# Mutating a nanobody against a Salibacterium methyltransferase domain

The surface covered by this nanobody combined an N-terminal helical stretch, where greasy side chains lay among charged ones, with a proline-containing helix and a histidine-rich area. It belonged to a methyltransferase domain-containing protein from Salibacterium. All structures and binding effects described here were computed, and none was measured.

Target sequence: MEDNIFDEMAERFDTPEQIELSEIIGEEIKKKLPDAGSKDVLEYGASTGLVGLQLTGKVRSVQLVDSSEPMLHMAREKISRRSLSNVRVQHADFTKETPELEADVIVMSLVLHHIHDAADLLRQLFRVLRQGGRLLIVDFDKDETMDQHDHIHKTLSHDELTALLTEAGFSSTNIRTFHHGKGLFNEQDASLFLADSVKE

Starting nanobody: QVQLQESGGGLVQPGGSLRLSCAASGSLSSNDLLGWYRQDPGKGRELVALIIGPDKPEYAGSVKGRFTISRDNAKNTVYLEMSSLKPEDTAVYYCNALREIEPFYYEDFWGQGTQVTVSS

Predicted complex (target, then binder):
Amino acid sequence: MEDNIFDEMAERFDTPEQIELSEIIGEEIKKKLPDAGSKDVLEYGASTGLVGLQLTGKVRSVQLVDSSEPMLHMAREKISRRSLSNVRVQHADFTKETPELEADVIVMSLVLHHIHDAADLLRQLFRVLRQGGRLLIVDFDKDETMDQHDHIHKTLSHDELTALLTEAGFSSTNIRTFHHGKGLFNEQDASLFLADSVKE
Amino acid sequence: QVQLQESGGGLVQPGGSLRLSCAASGSLSSNDLLGWYRQDPGKGRELVALIIGPDKPEYAGSVKGRFTISRDNAKNTVYLEMSSLKPEDTAVYYCNALREIEPFYYEDFWGQGTQVTVSS
């Protein structure tokens, strides 16, 4: 049994700070999923599953999607150790190729600000989403000081995101800031929004 | 930006040995998660070995005791020493470095792969 090495890797990538943040995000997402026991949920950019695995007791199924094989390896280990039967893992990068997947709800947290062509990604998510489905996006509120970091492409205002979502085909977009955290990003204070859009 | 280049693959008989090398252009951080993966046609990439530092390796059960992963930070190189090779070890082997940039954001760096074929 290799518990020591896996546990050390989990501690490295699932820090107390990341776990706390994931719980804040997960609780807000769950508020949007009342009576979702018949819904198939896809998390895009799932990483080790800190957010998506919180949903397994509330929904019919969870599909964890990420482009990082090392992160998905850790997610698979968590699924196995917890004996979760309604979770699947998929390696994919929708900016390059979108496999044949479907979902009633798509969740994407802390991904969009890294994406160079957000419009294209949103179009791919629209295609994956079933009719009547919802896209739930959690990300940082617009902050130009964050945009100065090497790996941040762009934080988006609510108006900018609404325009991108409309262009991709989504409707009924509601965006609300739900959390303001001290030292949330590289020791800087930051705010999080949740955007809720429908594929009619 | 890190670019990885594998070498050392080839054809070998069962029971043989190979040493794969992965040279990095750019600096590997001591905090990078380094690994070797392999891929059979039509399947996803499978973990073979991981290392976070020289004394923290992890191996897939099928290769444990036969393979050794290591890094040489001075040479900017990651190695996979393979011994007692079996036909089921036949695959394209990929080097990977994973770097955490910020919460929930990681950069993956992959080599182009090197073919290892084990047959009599």

Numbering ran sequentially along each chain, without an antibody numbering scheme. Every mutation was in the binder, and each candidate was built on and compared with the current lead, initially the starting nanobody.

## 1. L33→K

The binder's L33, in CDR1, rested against the target's F13. Lysine there was predicted to be strongly deleterious. The model could no longer place the nanobody reliably, perhaps because a long, positive side chain fitted poorly beside that aromatic ring and near the target's R12.

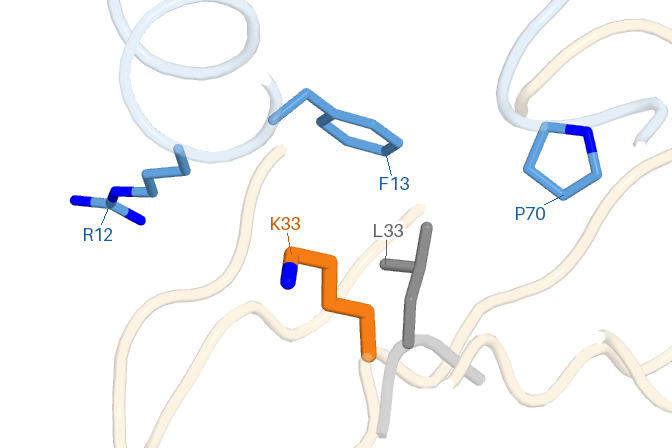
L33→K near the target's R12, F13 and P70, with the old side chain gray, the new one orange and target residues blue. Each close-up shows one of several predicted models, with close polar atoms joined by dashes; the text goes by what most predictions agree on, which may be fewer bonds.

## 2. D108→G

D108 in CDR3 lay against the target's S68 and P70. With glycine, the nanobody was less likely to bind, by the model, and its position became uncertain. Losing the side chain may have both removed a contact and loosened the base of the loop.

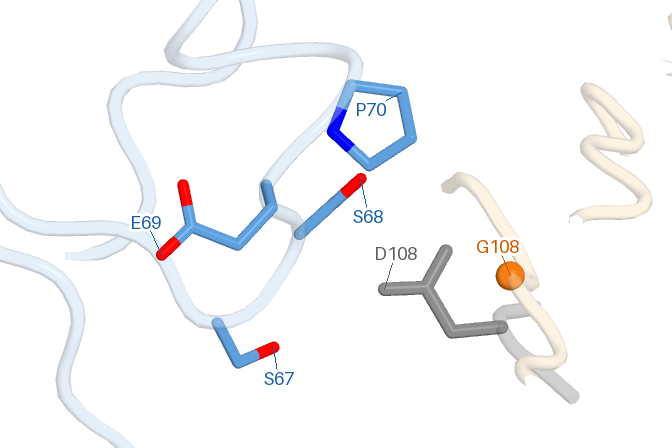
D108→G beside the target's S67, S68, E69 and P70.

## 3. L33→S

Serine replaced the CDR1 leucine that touched the target's F13. This was predicted to be beneficial, and the candidate became the current lead. S33 only grazed F13, but the binder's E100 gained a salt bridge to the target's R12. A small, uncharged residue may have left CDR3 room to settle, which neither leucine nor lysine would offer.

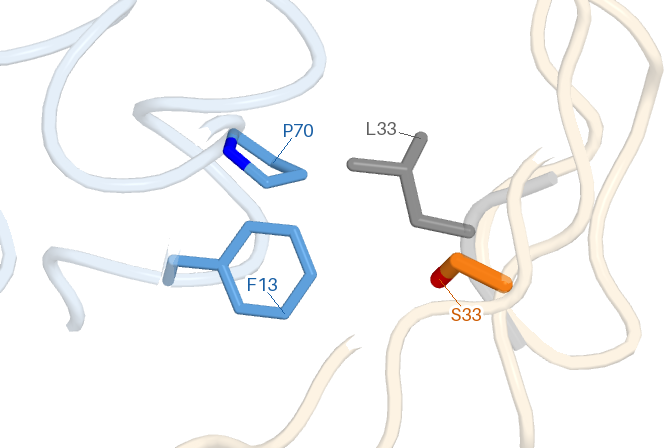
L33→S with the target's F13 and P70.

## 4. I52→L, E58→L and I101→H

In CDR2, I52 contacted the target's E8, M9 and R12, while E58 lay against I5 and close to the like-charged E8. In CDR3, I101 touched the target's H151. The modelled interaction got stronger, and all three mutations were carried forward.

L52 additionally reached the target's F13, L58 kept its contacts without the repulsion, and H101 stayed against H151. The binder's E100 settled onto the target's R12 and F13, although E102 lost hydrogen bonds to the target's H113 and H114. Better nonpolar packing and charge relief were plausible causes, but no single mutation could be credited.

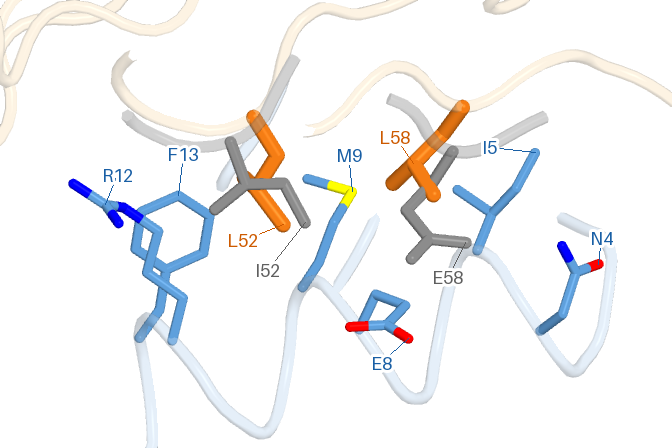
I52→L and E58→L along the target's I5, E8, M9, R12 and F13.

## 5. L52→Q

The binder's L52 spanned the target's E8, M9, R12 and F13. Glutamine was expected to hurt badly. It merely brushed R12 and F13, and although other CDR2 residues met R12, the salt bridges from binder K56 to target E8 and binder E100 to target R12 disappeared. A polar amide probably could not replace leucine's hydrophobic fit.

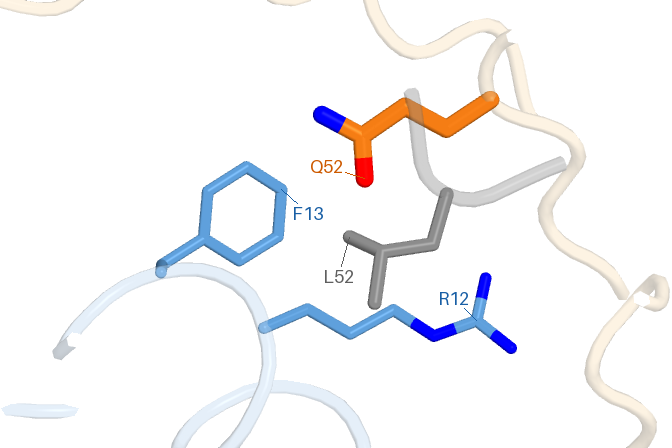
L52→Q near the target's R12 and F13, with the old binder laid onto the new pose.

## 6. L52→Y

The same leucine, nestled between the target's M9 and F13 and their charged neighbours, became tyrosine. A severely damaging effect was predicted. Y52 touched only the target's R12, and the binder's K56 again lost its salt bridge. The site seemed to select for shape too, with a broad ring unable to sit where leucine had.

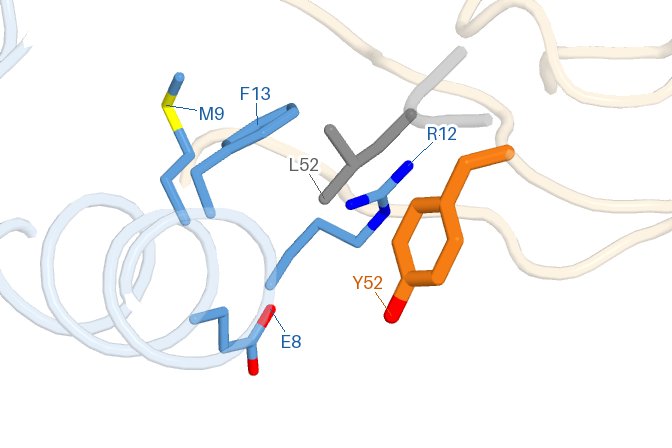
L52→Y with the target's E8, M9, R12 and F13.

## 7. L98→F

L98 in CDR3 bridged the target's F13 and P70. Phenylalanine made the modelled interaction weaker. It kept those partners and added the target's M71, but at the loop tip, P103 left the target's L21 and L110, and F104 left the target's S22. The extra bulk may have displaced CDR3.

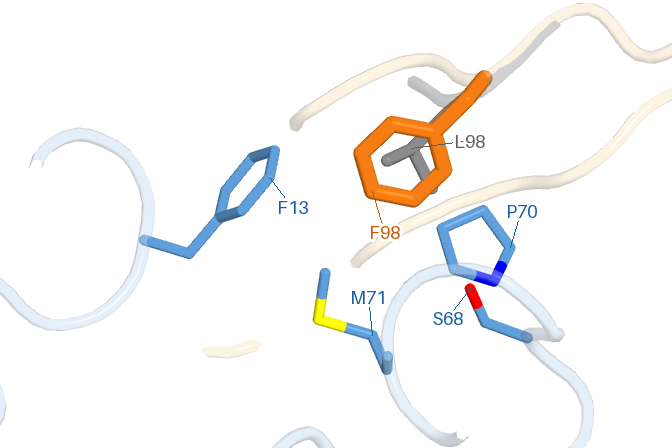
L98→F among the target's F13, S68, P70 and M71.

## 8. G53→W

G53 in CDR2 made only glancing contact with the target's R12. Tryptophan was predicted to be deleterious. A backbone hydrogen bond to R12 formed, but the binder's P103 traded the target's L21, L110 and F140 for Q18. Accommodating the large ring possibly cost packing elsewhere.

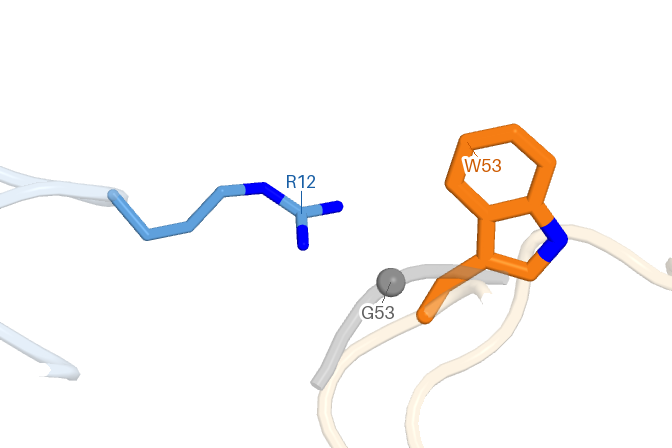
G53→W next to the target's R12.

## 9. E100→Q, H101→N and P103→W

In CDR3, E100 touched the target's F13 and paired with R12, H101 lay against H151, and P103 met L21, L110 and F140. Together the mutations were predicted to be neutral, so the current lead stayed.

Q100 kept F13 but lost R12, while N101 stayed on H151. W103 spread across the target's E17, Q18, L21, L110 and L184, hydrogen-bonding to the L184 backbone. Its wider reach may have offset the lost salt bridge, though the effects were not separated.

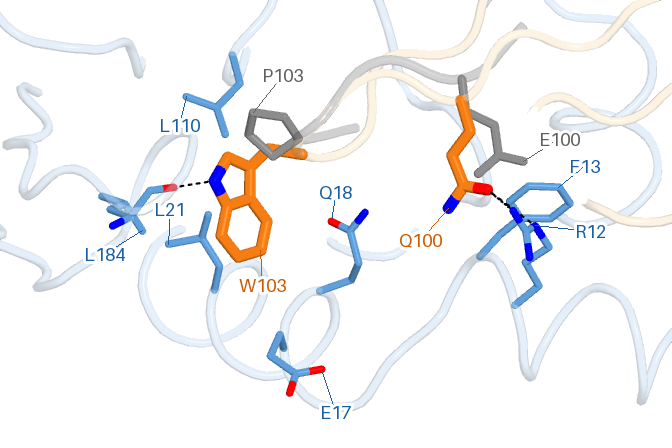
P103→W and E100→Q with the target's R12, F13, Q18, L21, L110 and L184.

## 10. L98→S

Serine took the place of the binder's leucine between the target's F13 and P70. By the model, this candidate was far less likely to bind, and no dependable arrangement emerged. Taken with the phenylalanine result, this suggested that the gap needed a medium-sized hydrophobic filler.

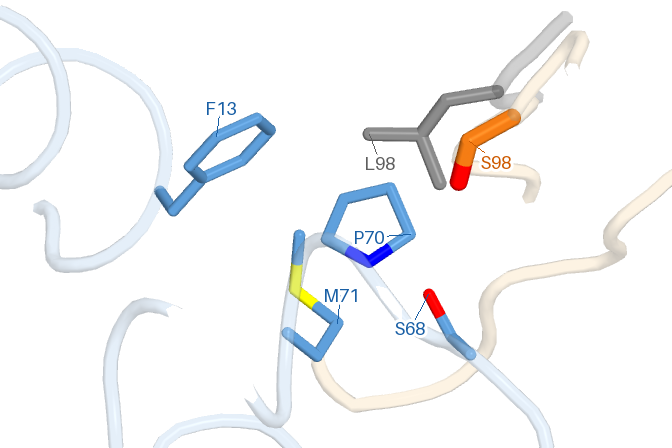
L98→S among the target's F13, S68, P70 and M71.

## 11. L58→K, N96→W and Y105→S

The binder's L58 covered the target's I5 and E8; in CDR3, N96 skimmed P70 and Y105 leaned on H114. The modelled interaction became much weaker.

K58 formed a salt bridge with E8 but left I5, W96 contacted P70, and S105 hydrogen-bonded to H114. Meanwhile, the binder's K56 lost its bridge to E8, and L98 lost P70. The new side chains may simply have displaced established contacts, though blame could not be assigned individually.

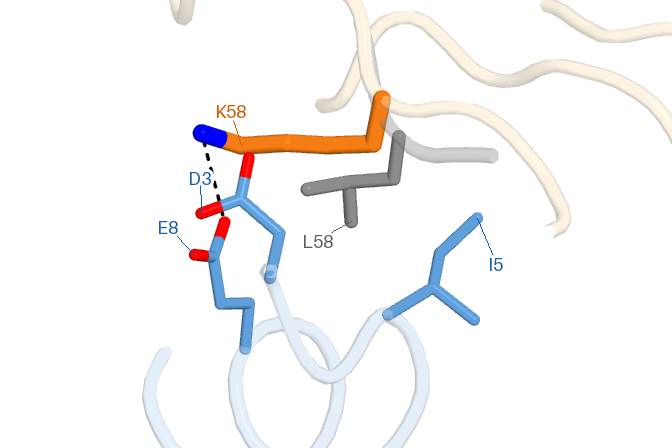
L58→K near the target's D3, I5 and E8.

## 12. Y106→I

Y106 in CDR3 touched the target's F13, S47 and M71. Isoleucine was predicted to be advantageous, giving a new current lead.

I106 retained F13 and M71. Salt bridges appeared from the binder's framework R45 to the target's E69 and from binder R99 to target D150, and binder H101 hydrogen-bonded to target H151. The loop tip gave up some packing, but the smaller hydrophobe may have let the nanobody seat itself for these polar pairings.

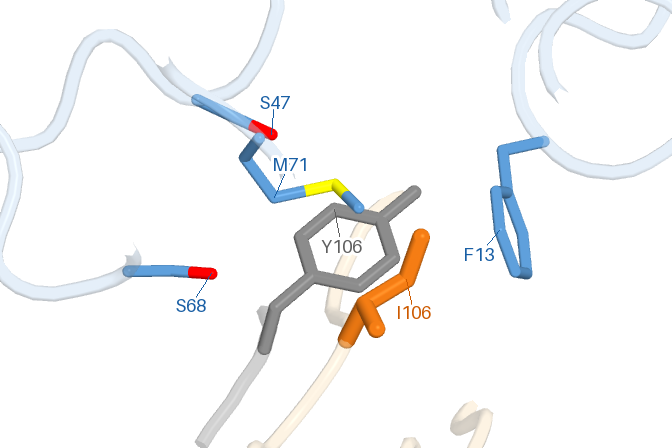
Y106→I with the target's F13, S47, S68 and M71.

## 13. L52→H, K56→R and Y59→F

In CDR2, L52 filled its site by the target's M9 and F13, K56 paired with E8, and Y59 lightly touched E2 and I5. The combination was expected to hurt substantially.

The nanobody shifted. H52 contacted only R12, with a hydrogen bond, R56 kept the E8 bridge, and F59 grazed I5. The binder's R99 also parted from the target's D150. Earlier results made the loss of L52 a likely cause, although it was not isolated here.

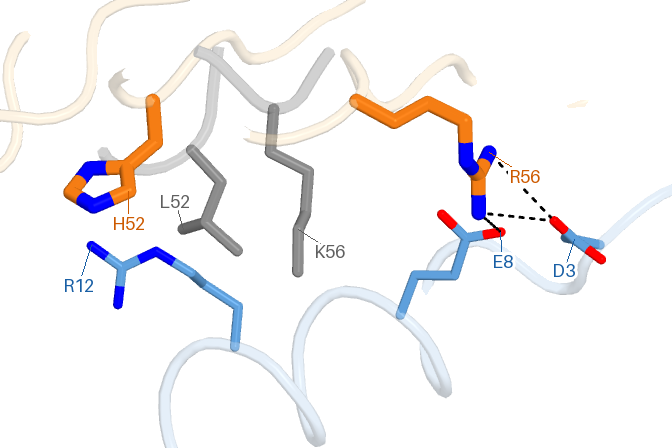
L52→H and K56→R near the target's D3, E8 and R12, with the old binder laid onto the new pose.

## 14. L50→K

The binder's L50, in CDR2, sat against the target's M9. Lysine was predicted to be highly damaging. It still touched M9, but the binder's R45 and R99 lost their salt bridges. The local contact did not explain so large an effect; burying a charge against methionine was one possible cause.

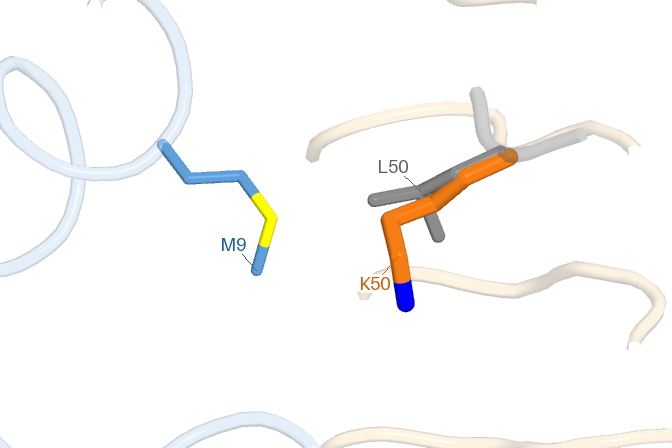
L50→K against the target's M9.

## 15. R99→N

R99 in CDR3 formed a salt bridge with the target's D150. Asparagine left the nanobody less likely to bind, by the model. N99 found no lasting partner, Y105 lost the target's H151, and D108 lost its hydrogen bond to the target's S68. Arginine's reach and charge probably helped hold the loop in place.

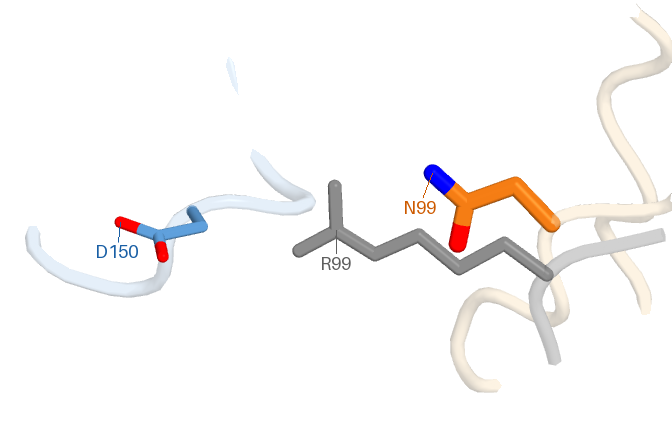
R99→N opposite the target's D150.

## 16. L52→I, L58→E and E100→Q

The binder's L52 and L58 covered the target's helix from I5 to F13, while E100 paired with R12 and touched F13. Restoring the original CDR2 residues while neutralising E100 was predicted to be strongly deleterious.

I52 no longer reached F13, E58 again faced the negative E8, and Q100 lost R12. The binder's E102 regained hydrogen bonds to the target's H113 and H114, but R99 lost its salt bridge. Poorer packing and charge matching probably combined, in unknown proportions.

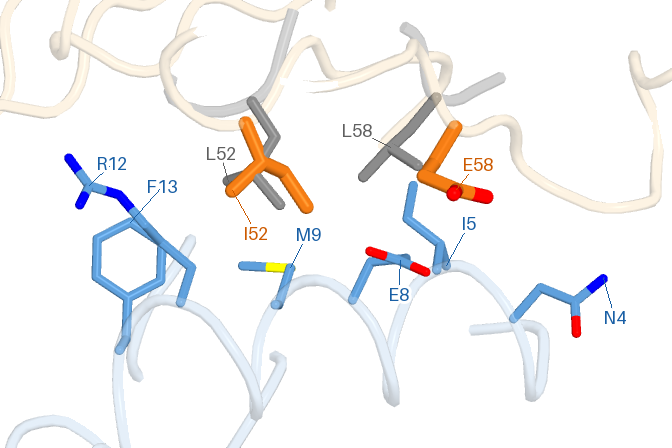
L52→I and L58→E along the target's I5, E8, M9, R12 and F13.

## 17. P103→D

At the CDR3 tip, P103 lay against the target's F140 and F185. Aspartate was predicted to be tolerated, with no clear gain, and was not kept. D103 retained those contacts and hydrogen-bonded to the target's H113 and H151, while the binder's E102 lost its backbone bond to H151. The exchange appeared roughly even.

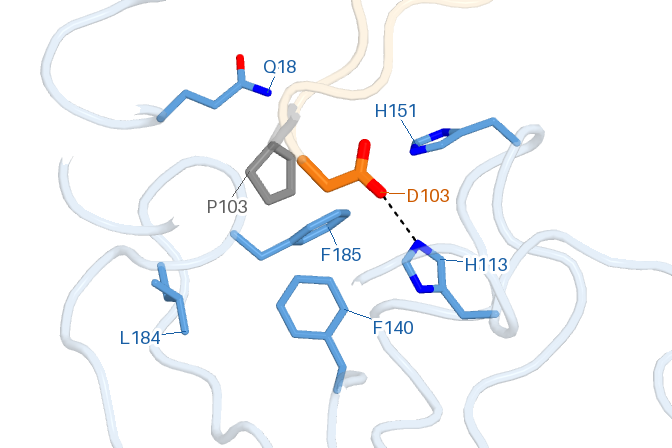
P103→D among the target's H113, F140, H151 and F185.

## What the predictions favored

The best design was candidate 12, carrying L33→S, I52→L, E58→L, I101→H and Y106→I. It was predicted to be far more likely to bind than the starting nanobody, and its interface was modelled with confidence.

Final nanobody: QVQLQESGGGLVQPGGSLRLSCAASGSLSSNDSLGWYRQDPGKGRELVALILGPDKPLYAGSVKGRFTISRDNAKNTVYLEMSSLKPEDTAVYYCNALREHEPFYIEDFWGQGTQVTVSS

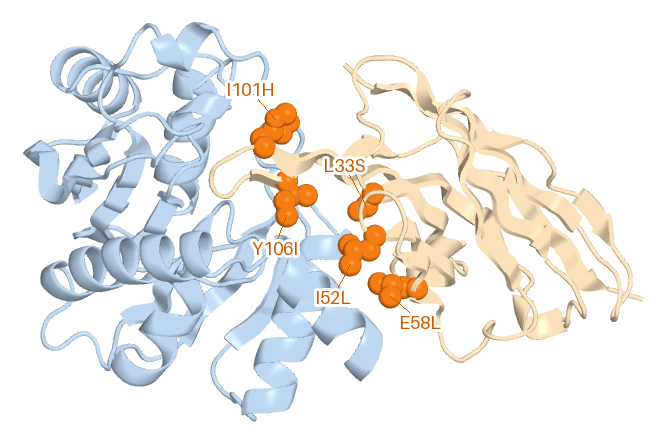
The final complex, with the target pale blue, the binder pale orange and side chains that differ from the start as orange spheres.

The predictions favored medium-sized aliphatic side chains over the target's I5, M9, F13, P70 and M71: leucine at binder positions 50, 52 and 98, and isoleucine at 106. Leucine at 58 also fitted this pattern, although it was never tested alone. At binder position 33, small serine was preferred.

Around that core, the favored design matched charges, pairing binder K56, E100, R45 and R99 with target E8, R12, E69 and D150, respectively. R99 had the most direct support, and D108, by the target's S68, was also worth keeping. Binder position 103 seemed permissive, accepting aspartate alone and tryptophan in combination.

The changes to avoid, by the model, were lysine at binder positions 33 or 50, polar or aromatic replacements at 52 or 98, tryptophan at 53, glycine at 108, and probably an acid facing the target's E8.